The target was the CRP-like cAMP-activated global transcriptional regulator from Desulfovibrionaceae.

Target sequence: MKSSYNQLAKELLDAYARRSQQTMAQITETTVPSGTLIINQEELLESVFIVLHGSMKIHLNTTKGTEYLVAIIGPGELIGEVEALTEDLATCSVTAMTESRVAKISQYAYRCWLKDDHEFTQLINRIISKRLQMLTKRSAIRLSYPMEYSVLKLLKMASIQNEPKKFDISKDGIANYLGTSVRSINRILKDLQSKKVLSTSKTIEIISMDNLEKALRAHNE

Starting nanobody (VHH) binder, numbered sequentially along the chain: QVQLVESGGGLVQPGGSLRLSCAASGFTLSDSVMNWVRQPPGKGLEWVSGIFYMSDTSVYADSVEGRFTIIRDNDKKMVYLQMTSLKTEDTAVYYCAKDWDGWIILQGRFFDHEGQGTQVTVSS

A model of the two together, with the target as the first chain:
């Protein structure tokens, strides 16, 4: 049975719990409050971290001074392990989102642990390989789903809760949620009108659920 | 086939409480990151709360922290959202959602793992 991503996170915490005395002597566990900056992007990273409890946000600070929130991660996640081997600067900032407990491991101690513990090394290889596999799959899916499909799914979800045919969502709201431009949304809405899925007189109104479902099925072929 | 079915919505007065339920099937709930997202009237979808598959860790949007609690019951294959101190701003359709990875991804989410939703209306 192949390991799931969840199982690998559990295996990492188990491996940490069974670490040798030599490895344990080189690790510092610490509890950090919410808001603590663990890693600052574009700085030299000297440590690898394991999230033991709590949660972290992964974010980019743009040149305009705004924060772009990429993801939230939880227990059993590694931070900085790639940079420990590539010797690159930190790609993203990482901040505690909740009060959290982390294991801090110098890059030197991390490389020693890899060298001295074959089972740990194989686990890290599986974790990194699984992440690559998941990223590849997500990229392929994004390329395979035209924006029209995403709009259709959003319209279907919204129609279930409201009186049929009407819902009050702006073109700006759709564009923002899907990470695209209003011009792209306008183009897609025109296409869906030509397919008799909806009308856009004053509000977006679904005129045929059958045609909506047909359009969805066409994307799944 | 992943299937998520939300229920428990309704009309409630400001300051009131409500518990939403999400029945999950077609996947292993205990191995999944689960979320609640909501769509207020005339606005886009926004993330409300998430719970990691190591069930002690839950996270919340700033607007609901301290008022909402996400709960997972792996035996009953249910996810709940316990809402208290409800405000008119909480009026929305609420959706249960499964994340693609072991992470909560906040940008560019796919809809394939979202339920059908349940309406919550908070008004005097």
């Amino acid at each position: 049975m192949k390991s799931s991503y969840n199982q690998l996170a559990k295996e990492l915490l188990d491996a940490y719990a069974r670490r040798s005395q030599q490895t344990m002597a080189q690790i510092t566990e610490t509890t950090v409050p919410s808001g603590t900056l663990i890693i600052n992007q574009e700085e030299l990273l000297e440590s690898v971290f394991i999230v033991l409890h709590g949660s972290m946000k992964i974010h980019l600070n743009t040149t305009k001074g705004t924060e772009y929130l990429v993801a939230i991660i939880g227990p059993g996640e590694l931070i900085g392990e790639v940079e420990a081997l590539t010797e690159d600067l930190a790609t993203c900032s990482v901040t505690a989102m909740t009060e959290s407990r982390v294991a801090k491991i110098s890059q030197y101690a991390y490389r020693c642990w890899l060298k001295d513990d074959h089972e740990f090394t194989q686990l890290i290889n599986r974790i990194i390989s699984k992440r690559l596999q998941m990223l590849t799959k997500r990229s392929a899916i994004r390329l395979s789903y035209p924006m029209e499909y995403s709009v259709l799914k959003l319209l279907k979800m919204a129609s279930i809760q409201n009186e049929p045919k009407k819902f009050d969502i702006s073109k700006d709201g759709i564009a923002n949620y899907l990470g695209t431009s209003v011009r792209s949304i306008n183009r897609i809405l025109k296409d869906l009108q030509s397919k008799k899925v909806l009308s856009t007189s004053k509000t977006i109104e679904i005129i045929s659920m059958d045609n909506l479902e047909k359009a969805l099925r066409a994307h799944n072929e | 086939q992943v299937q998520l079915v939300e229920s428990g919505g309704g009309l409630v007065q400001p300051g009131g409480s409500l518990r939403l339920s999400c029945a999950a099937s077609g996947f292993t709930l205990s191995d999944s990151v689960m979320n609640w997202v909501r769509q207020p009237p005339g606005k886009g979808l926004e993330w409300v709360s998430g719970i990691f598959y190591m069930s002690d860790t839950s996270v919340y949007a700033d607007s609901v922290e301290g008022r909402f609690t996400i709960i997972r019951d792996n035996d009953k294959k249910m996810v709940y959202l316990q809402m208290t101190s409800l405000k008119t701003e909480d009026t929305a359709v609420y959706y249960c959602a499964k994340d693609w990875d072991g992470w909560i991804i906040l940008q560019g989410r796919f809809f394939d793992h979202e339920g059908q939703g349940t309406q919550v209306t908070v008004s005097s």

All structures and changes in binding were predicted computationally, not measured in the laboratory.

## Mutant 1: Met54Asp

Binding to the target after Met54Asp was predicted to improve over the starting design. The methionine had rested against target Ala9, Lys10, Leu13 and Pro75, whereas the aspartate only grazed target His53 and Pro75. The binder shifted, bringing its Phe52 onto target Pro75 and its Tyr53 onto target Lys10, so the shorter side chain may have let its aromatic neighbours settle. This mutant became the incumbent.

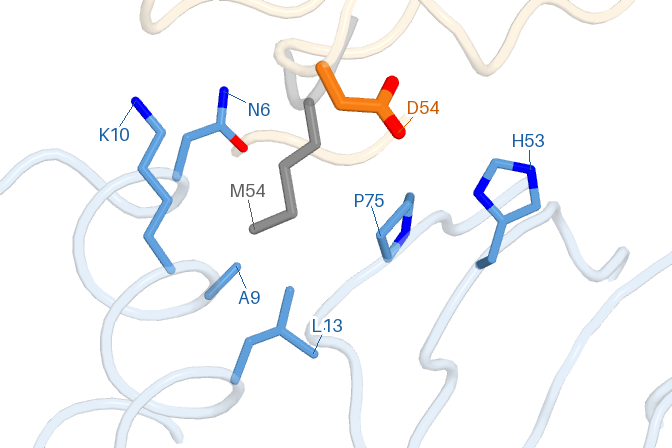
Met54Asp is shown with the old side chain in gray, the new one in orange, and target residues including Lys10, Leu13, His53 and Pro75 in blue. Dashes in these pictures mark polar contacts in a single prediction; a bond that most other predictions lack is treated as absent in the text.

## Mutant 2: Asp101Asn

In the Asp101Asn mutant, the binder's predicted hold on the target was weaker. Both side chains lay against target Met134, but binder Asp99 lost its salt bridge to target Arg138, and binder Trp103 lost its hydrogen bond and packing with target Tyr5. Removing the charge appeared to disturb the surrounding loop. Asp101 was retained.

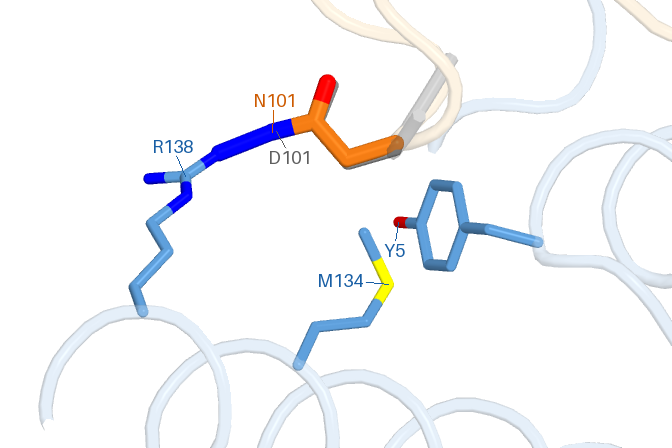
Asp101Asn is shown with target Tyr5, Met134 and Arg138.

## Mutant 3: Ile104Leu and Ile105Glu

Set against the incumbent, the mutant carrying Ile104Leu and Ile105Glu was far inferior in predicted binding. Ile104 had made a backbone-to-backbone hydrogen bond with target Ile72, and Ile105 had leaned on target Arg138. The mutant could not be placed reliably, so no new contacts could be read, and this comparison did not separate the two substitutions. Neither was kept.

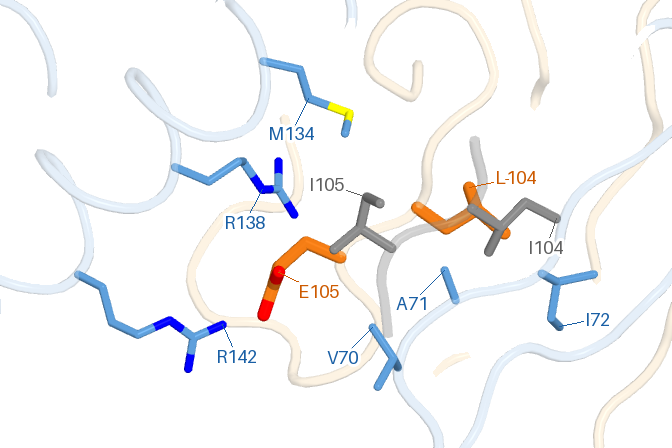
Ile104Leu and Ile105Glu are overlaid on the earlier design's pose, near target Val70, Ile72 and Arg138.

## Mutant 4: Tyr53Trp and Ile105Trp

After Tyr53Trp and Ile105Trp, computed binding improved. Trp53 preserved the tyrosine's contacts with target Asn6, Ala9 and Lys10 and its hydrogen bond to the target Pro75 backbone, while adding packing against Leu13 and Pro75. Trp105 stayed on target Arg138 and also reached Ala71 and Leu135.

As the pose shifted, binder Leu45 met target Met157, binder Trp103 left target Met134, and binder Phe110 lost contacts with target Arg138 and Ile141. The larger rings plausibly covered more nonpolar surface, although neither could be credited alone. Both were carried forward.

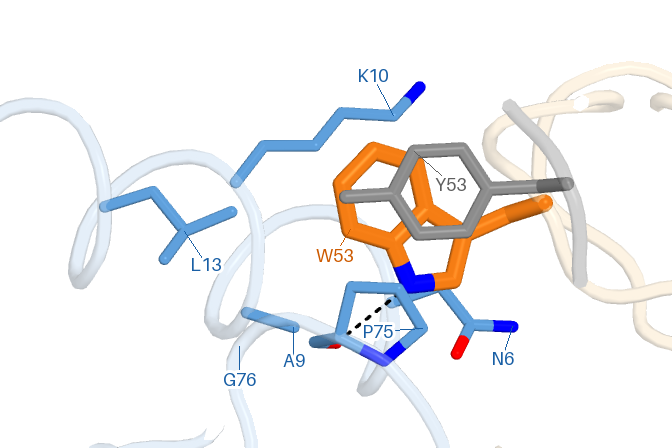
Tyr53Trp is shown with target Asn6, Ala9, Lys10, Leu13 and Pro75.

## Mutant 5: Asp101Trp and Gln107Leu

With Asp101Trp and Gln107Leu, the binder's modelled hold was much weaker. Asp101 had contacted target Met134, while Gln107 had only brushed target Tyr68, Leu69 and Tyr177. No dependable pose emerged to explain the result or to assign it to either hydrophobic replacement. The incumbent stood.

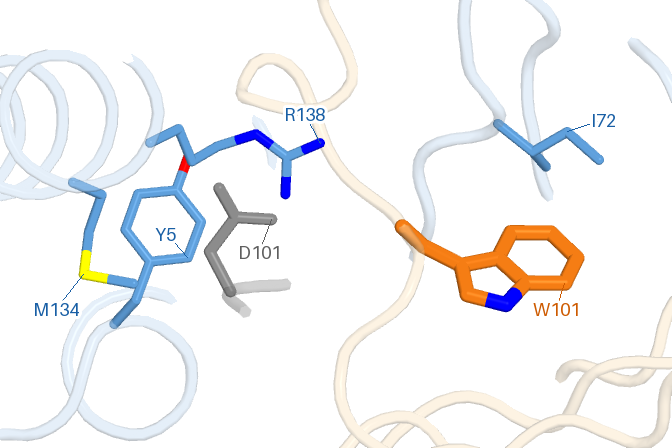
Asp101Trp is overlaid on the earlier design's pose, near target Tyr5, Met134 and Arg138.

## Mutant 6: Gln107Asp

Compared with the incumbent, the Gln107Asp mutant showed superior predicted binding. The glutamine's marginal contacts gave way to a salt bridge with target Arg142, suggesting that a carboxylate suited this arginine-rich surface. In the adjusted pose, binder Asp99 gained a hydrogen bond to target Asn6 and binder Phe110 settled against target Ile141 and Arg142, while binder Leu45 left target Met157. The substitution was adopted.

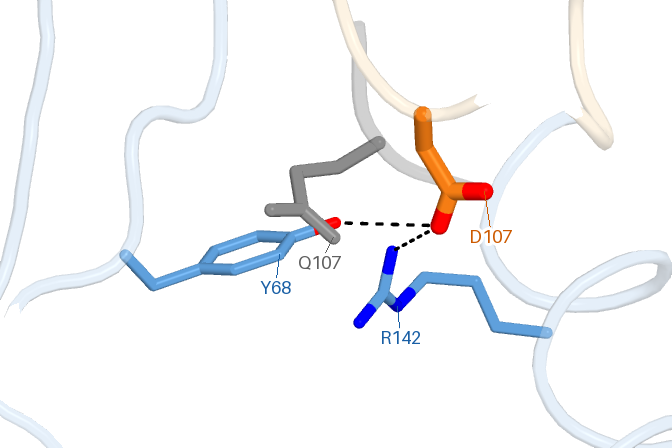
Gln107Asp is shown with target Tyr68 and Arg142, with the old binder superimposed on the new pose.

## Mutant 7: Trp103Gly

Binding after Trp103Gly was predicted to fall sharply. The tryptophan had nestled among target Ile58, Ala71, Ile73 and Arg131 and hydrogen-bonded to Glu77. Glycine made only a glancing contact with target Ile72, and the binder moved. Losing a ring that supplied both nonpolar bulk and a hydrogen-bond donor was the likely cause. Trp103 was retained.

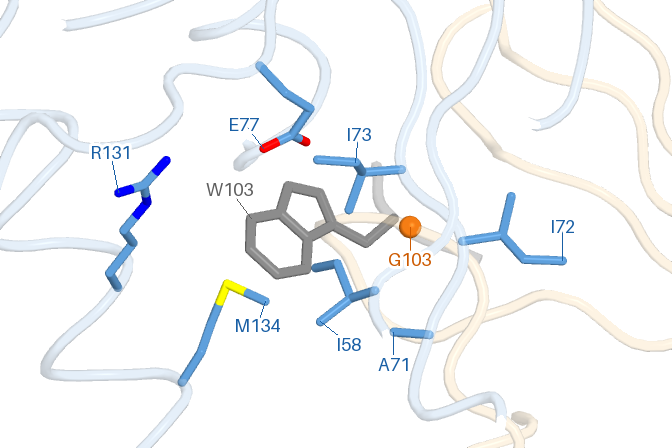
Trp103Gly is shown with target Ile58, Ala71, Ile73, Glu77 and Arg131.

## Mutant 8: Ile104Leu

In the Ile104Leu mutant, the predicted hold on the target was much weaker. Leucine kept the backbone hydrogen bond with target Ile72 and even added packing against it, so the contacts did not explain the loss. Isoleucine's β-branching may have favored the extended backbone needed to pair with a target strand. The result suggested that Ile104Leu could have been enough to impair mutant 3, and the substitution was discarded.

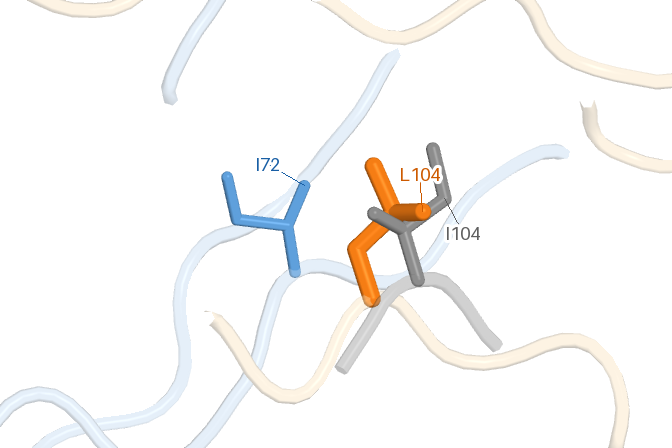
Ile104Leu is shown beside target Ile72.

## Mutant 9: Thr57His

Against the incumbent, the Thr57His mutant was inferior in computed binding. Threonine had contacted target Gly54, Ser55 and Pro75. Histidine exchanged Pro75 for target Thr98 and formed hydrogen bonds to Ser55 and the Gly54 backbone, while binder Val59 lost target Ile72. The added polar contacts apparently did not compensate for the lost nonpolar ones, and Thr57 stayed.

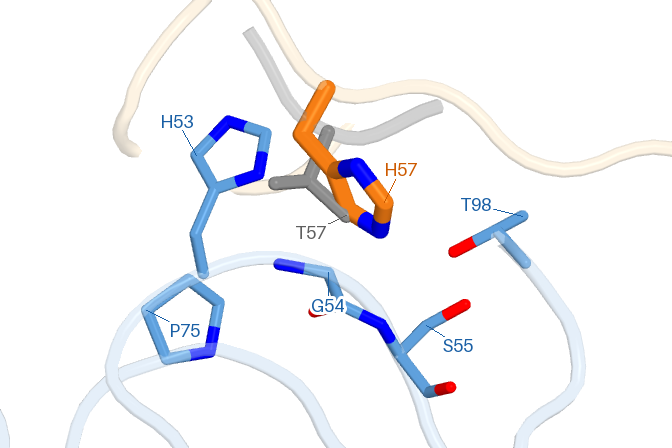
Thr57His is shown with target Gly54, Ser55, Pro75 and Thr98.

## Mutant 10: Trp103Glu

After Trp103Glu, predicted binding was greatly reduced. In a shifted pose, glutamate contacted target Ile73 and Met134 and formed a salt bridge with target Arg138, but binder Asp101 lost its own bridge to that arginine. Most of the tryptophan's packing disappeared, and its hydrogen bond to target Glu77 was replaced by a probably repulsive pairing of negative charges. The incumbent was unchanged.

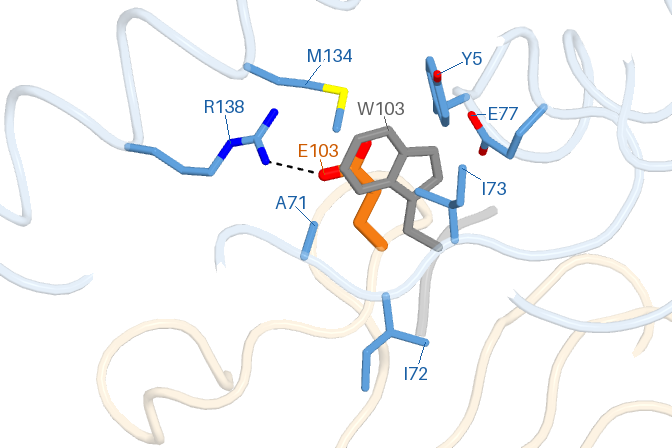
Trp103Glu is shown with target Ile73, Glu77, Met134 and Arg138.

## Mutant 11: Phe52Tyr and Ile104Phe

With Phe52Tyr and Ile104Phe, the binder's computed hold was far weaker. Tyr52 gained hydrogen bonds to the backbone of target Ile73 and Gly74 but no longer lay against Ile72. Phe104 lost the backbone bond to target Ile72 and only skimmed that residue and Ala71. The pose moved, and binder Val59, Asp101 and Trp103 also lost contacts. Disrupted pairing with the target strand was a plausible cause, but neither substitution was isolated. Both were dropped.

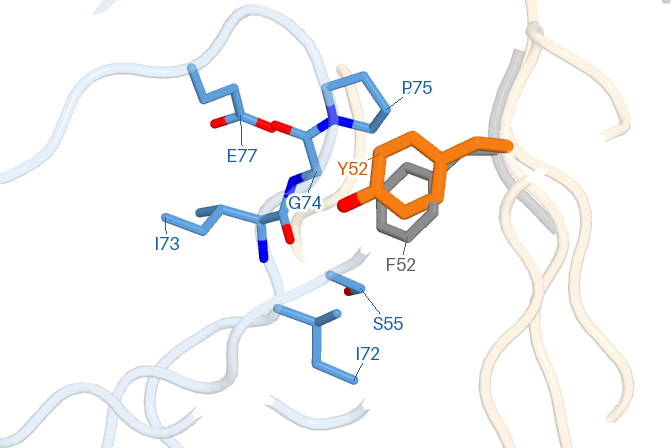
Phe52Tyr is shown with target Ile72, Ile73, Gly74 and Pro75, with the old binder superimposed on the new pose.

## Mutant 12: Trp103Pro

Relative to the incumbent, the Trp103Pro mutant was far inferior in predicted binding. Proline touched target Tyr5, Ile73 and Met134 but gave up Ile58, Ala71, Arg131 and the hydrogen bond to Glu77. Binder Asp99 and Asp101 also lost their links to target Asn6 and Arg138, respectively. Like glycine and glutamate, proline seemed unable to replace the indole's reach and its donor group, so Trp103 remained.

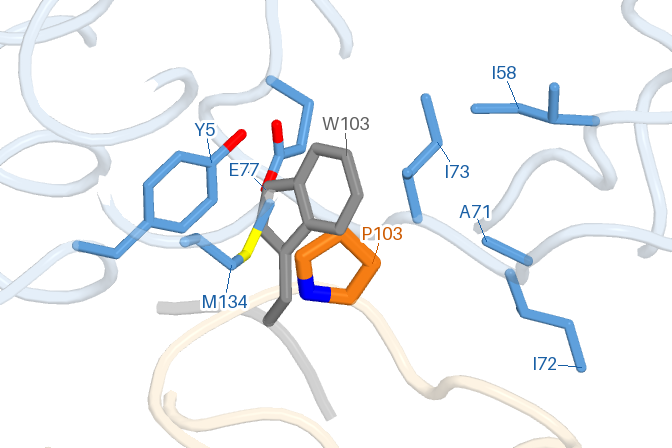
Trp103Pro is shown with target Tyr5, Ile58, Ile73, Glu77 and Met134.

## Mutant 13: Gly102Tyr

Modelled binding after Gly102Tyr was greatly reduced. Glycine had made only faint contact with target Tyr5 and Asn6. Tyrosine pressed against target Tyr5, Ala71, Ile73 and Arg131, much of the site used by binder Trp103, which picked up contacts with target Val70, Leu135 and Arg138. Binder Trp100 lost target Lys137 and Ile141. The added ring probably competed with Trp103 and rearranged the loop. Gly102 was kept.

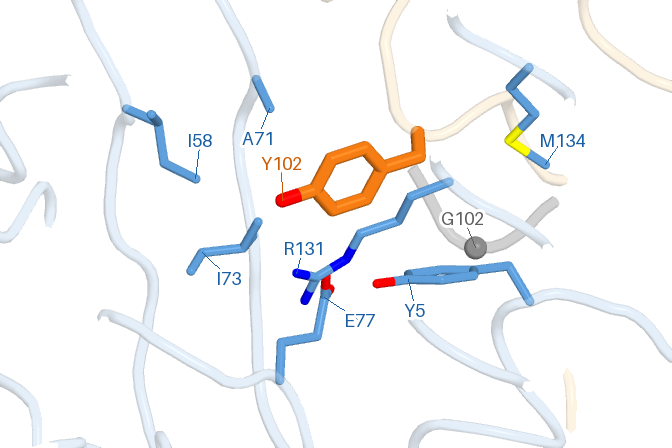
Gly102Tyr is shown with target Tyr5, Ala71, Ile73 and Arg131, with the old binder superimposed on the new pose.

## Mutant 14: Asp31Arg

In the Asp31Arg mutant, the binder's predicted hold was weaker. The backbone hydrogen bond to target Asn6 survived, but the salt bridge to target Lys10 did not. The pose shifted, and binder Asp99 lost its bond to target Asn6. A positive charge presumably suited this lysine-bearing helix less well, and Asp31 was retained.

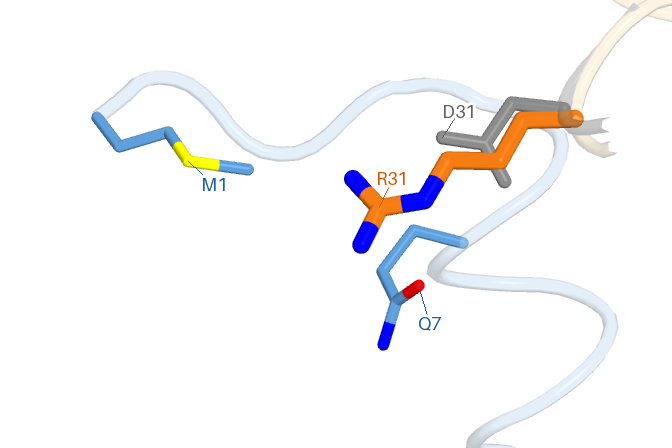
Asp31Arg is shown with target Met1 and Gln7, with the old binder superimposed on the new pose.

## Mutant 15: Arg109Gly

Set against the incumbent, the Arg109Gly mutant was superior in predicted binding. The arginine had rested on target Tyr145 but sat near the like charge of target Arg142, whereas glycine made no consistent target contact. Binder Asp107 gained a hydrogen bond to target Tyr177, although binder Trp100 lost target Lys137, and binder Asp101 and Phe110 lost contacts with target Arg138. Relief of repulsion may have outweighed these losses. The substitution was adopted.

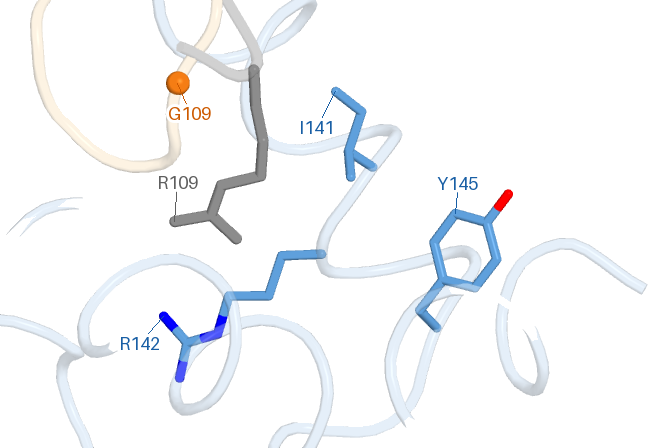
Arg109Gly is shown with target Ile141, Arg142 and Tyr145.

## Final design and target preferences

Mutant 15 was the best design overall. It carried Tyr53Trp, Met54Asp, Ile105Trp, Gln107Asp and Arg109Gly, and its predicted binding was far better than that of the starting design.

Final sequence: QVQLVESGGGLVQPGGSLRLSCAASGFTLSDSVMNWVRQPPGKGLEWVSGIFWDSDTSVYADSVEGRFTIIRDNDKKMVYLQMTSLKTEDTAVYYCAKDWDGWIWLDGGFFDHEGQGTQVTVSS

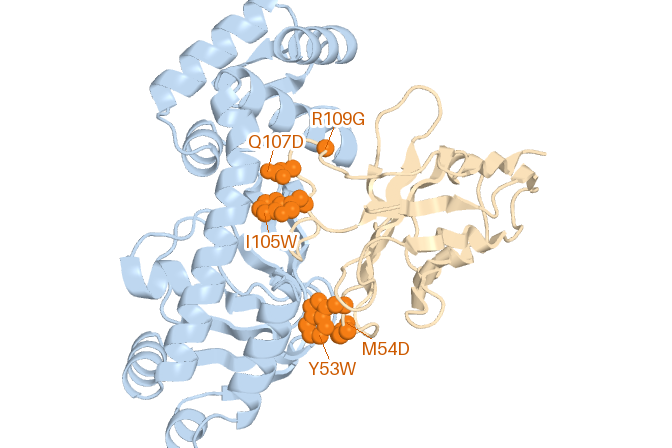
The final complex is shown with the target in pale blue, the binder in pale orange, and side chains that differ from the start as orange spheres.

The predictions favored a binder loop running along the target strand at Val70 to Ile72, held by backbone hydrogen bonds from binder Ile104, Leu106 and Asp107. Within that loop, they preferred glycine to tyrosine at 102, isoleucine to leucine at 104, and tryptophan to every alternative tried at 103, where it packed against target Ile58 and Ile73 and bonded to Glu77. Further aromatic packing came from binder Phe52 across target Ile72 to Pro75, and from binder Trp53 and Trp105, which were favored as a pair. At binder position 54, a short aspartate was preferred to methionine.

Near the target's basic residues, the predictions favored acidic side chains. In the final model, binder Asp31, Asp101 and Asp107 paired with target Lys10, Arg131 and Arg138, respectively. They disfavored arginine at binder positions 31 and 109, a negative charge beside target Glu77, bulk that crowded binder Trp103, and new hydrogen bonds gained at the expense of nonpolar packing, as with histidine at binder position 57.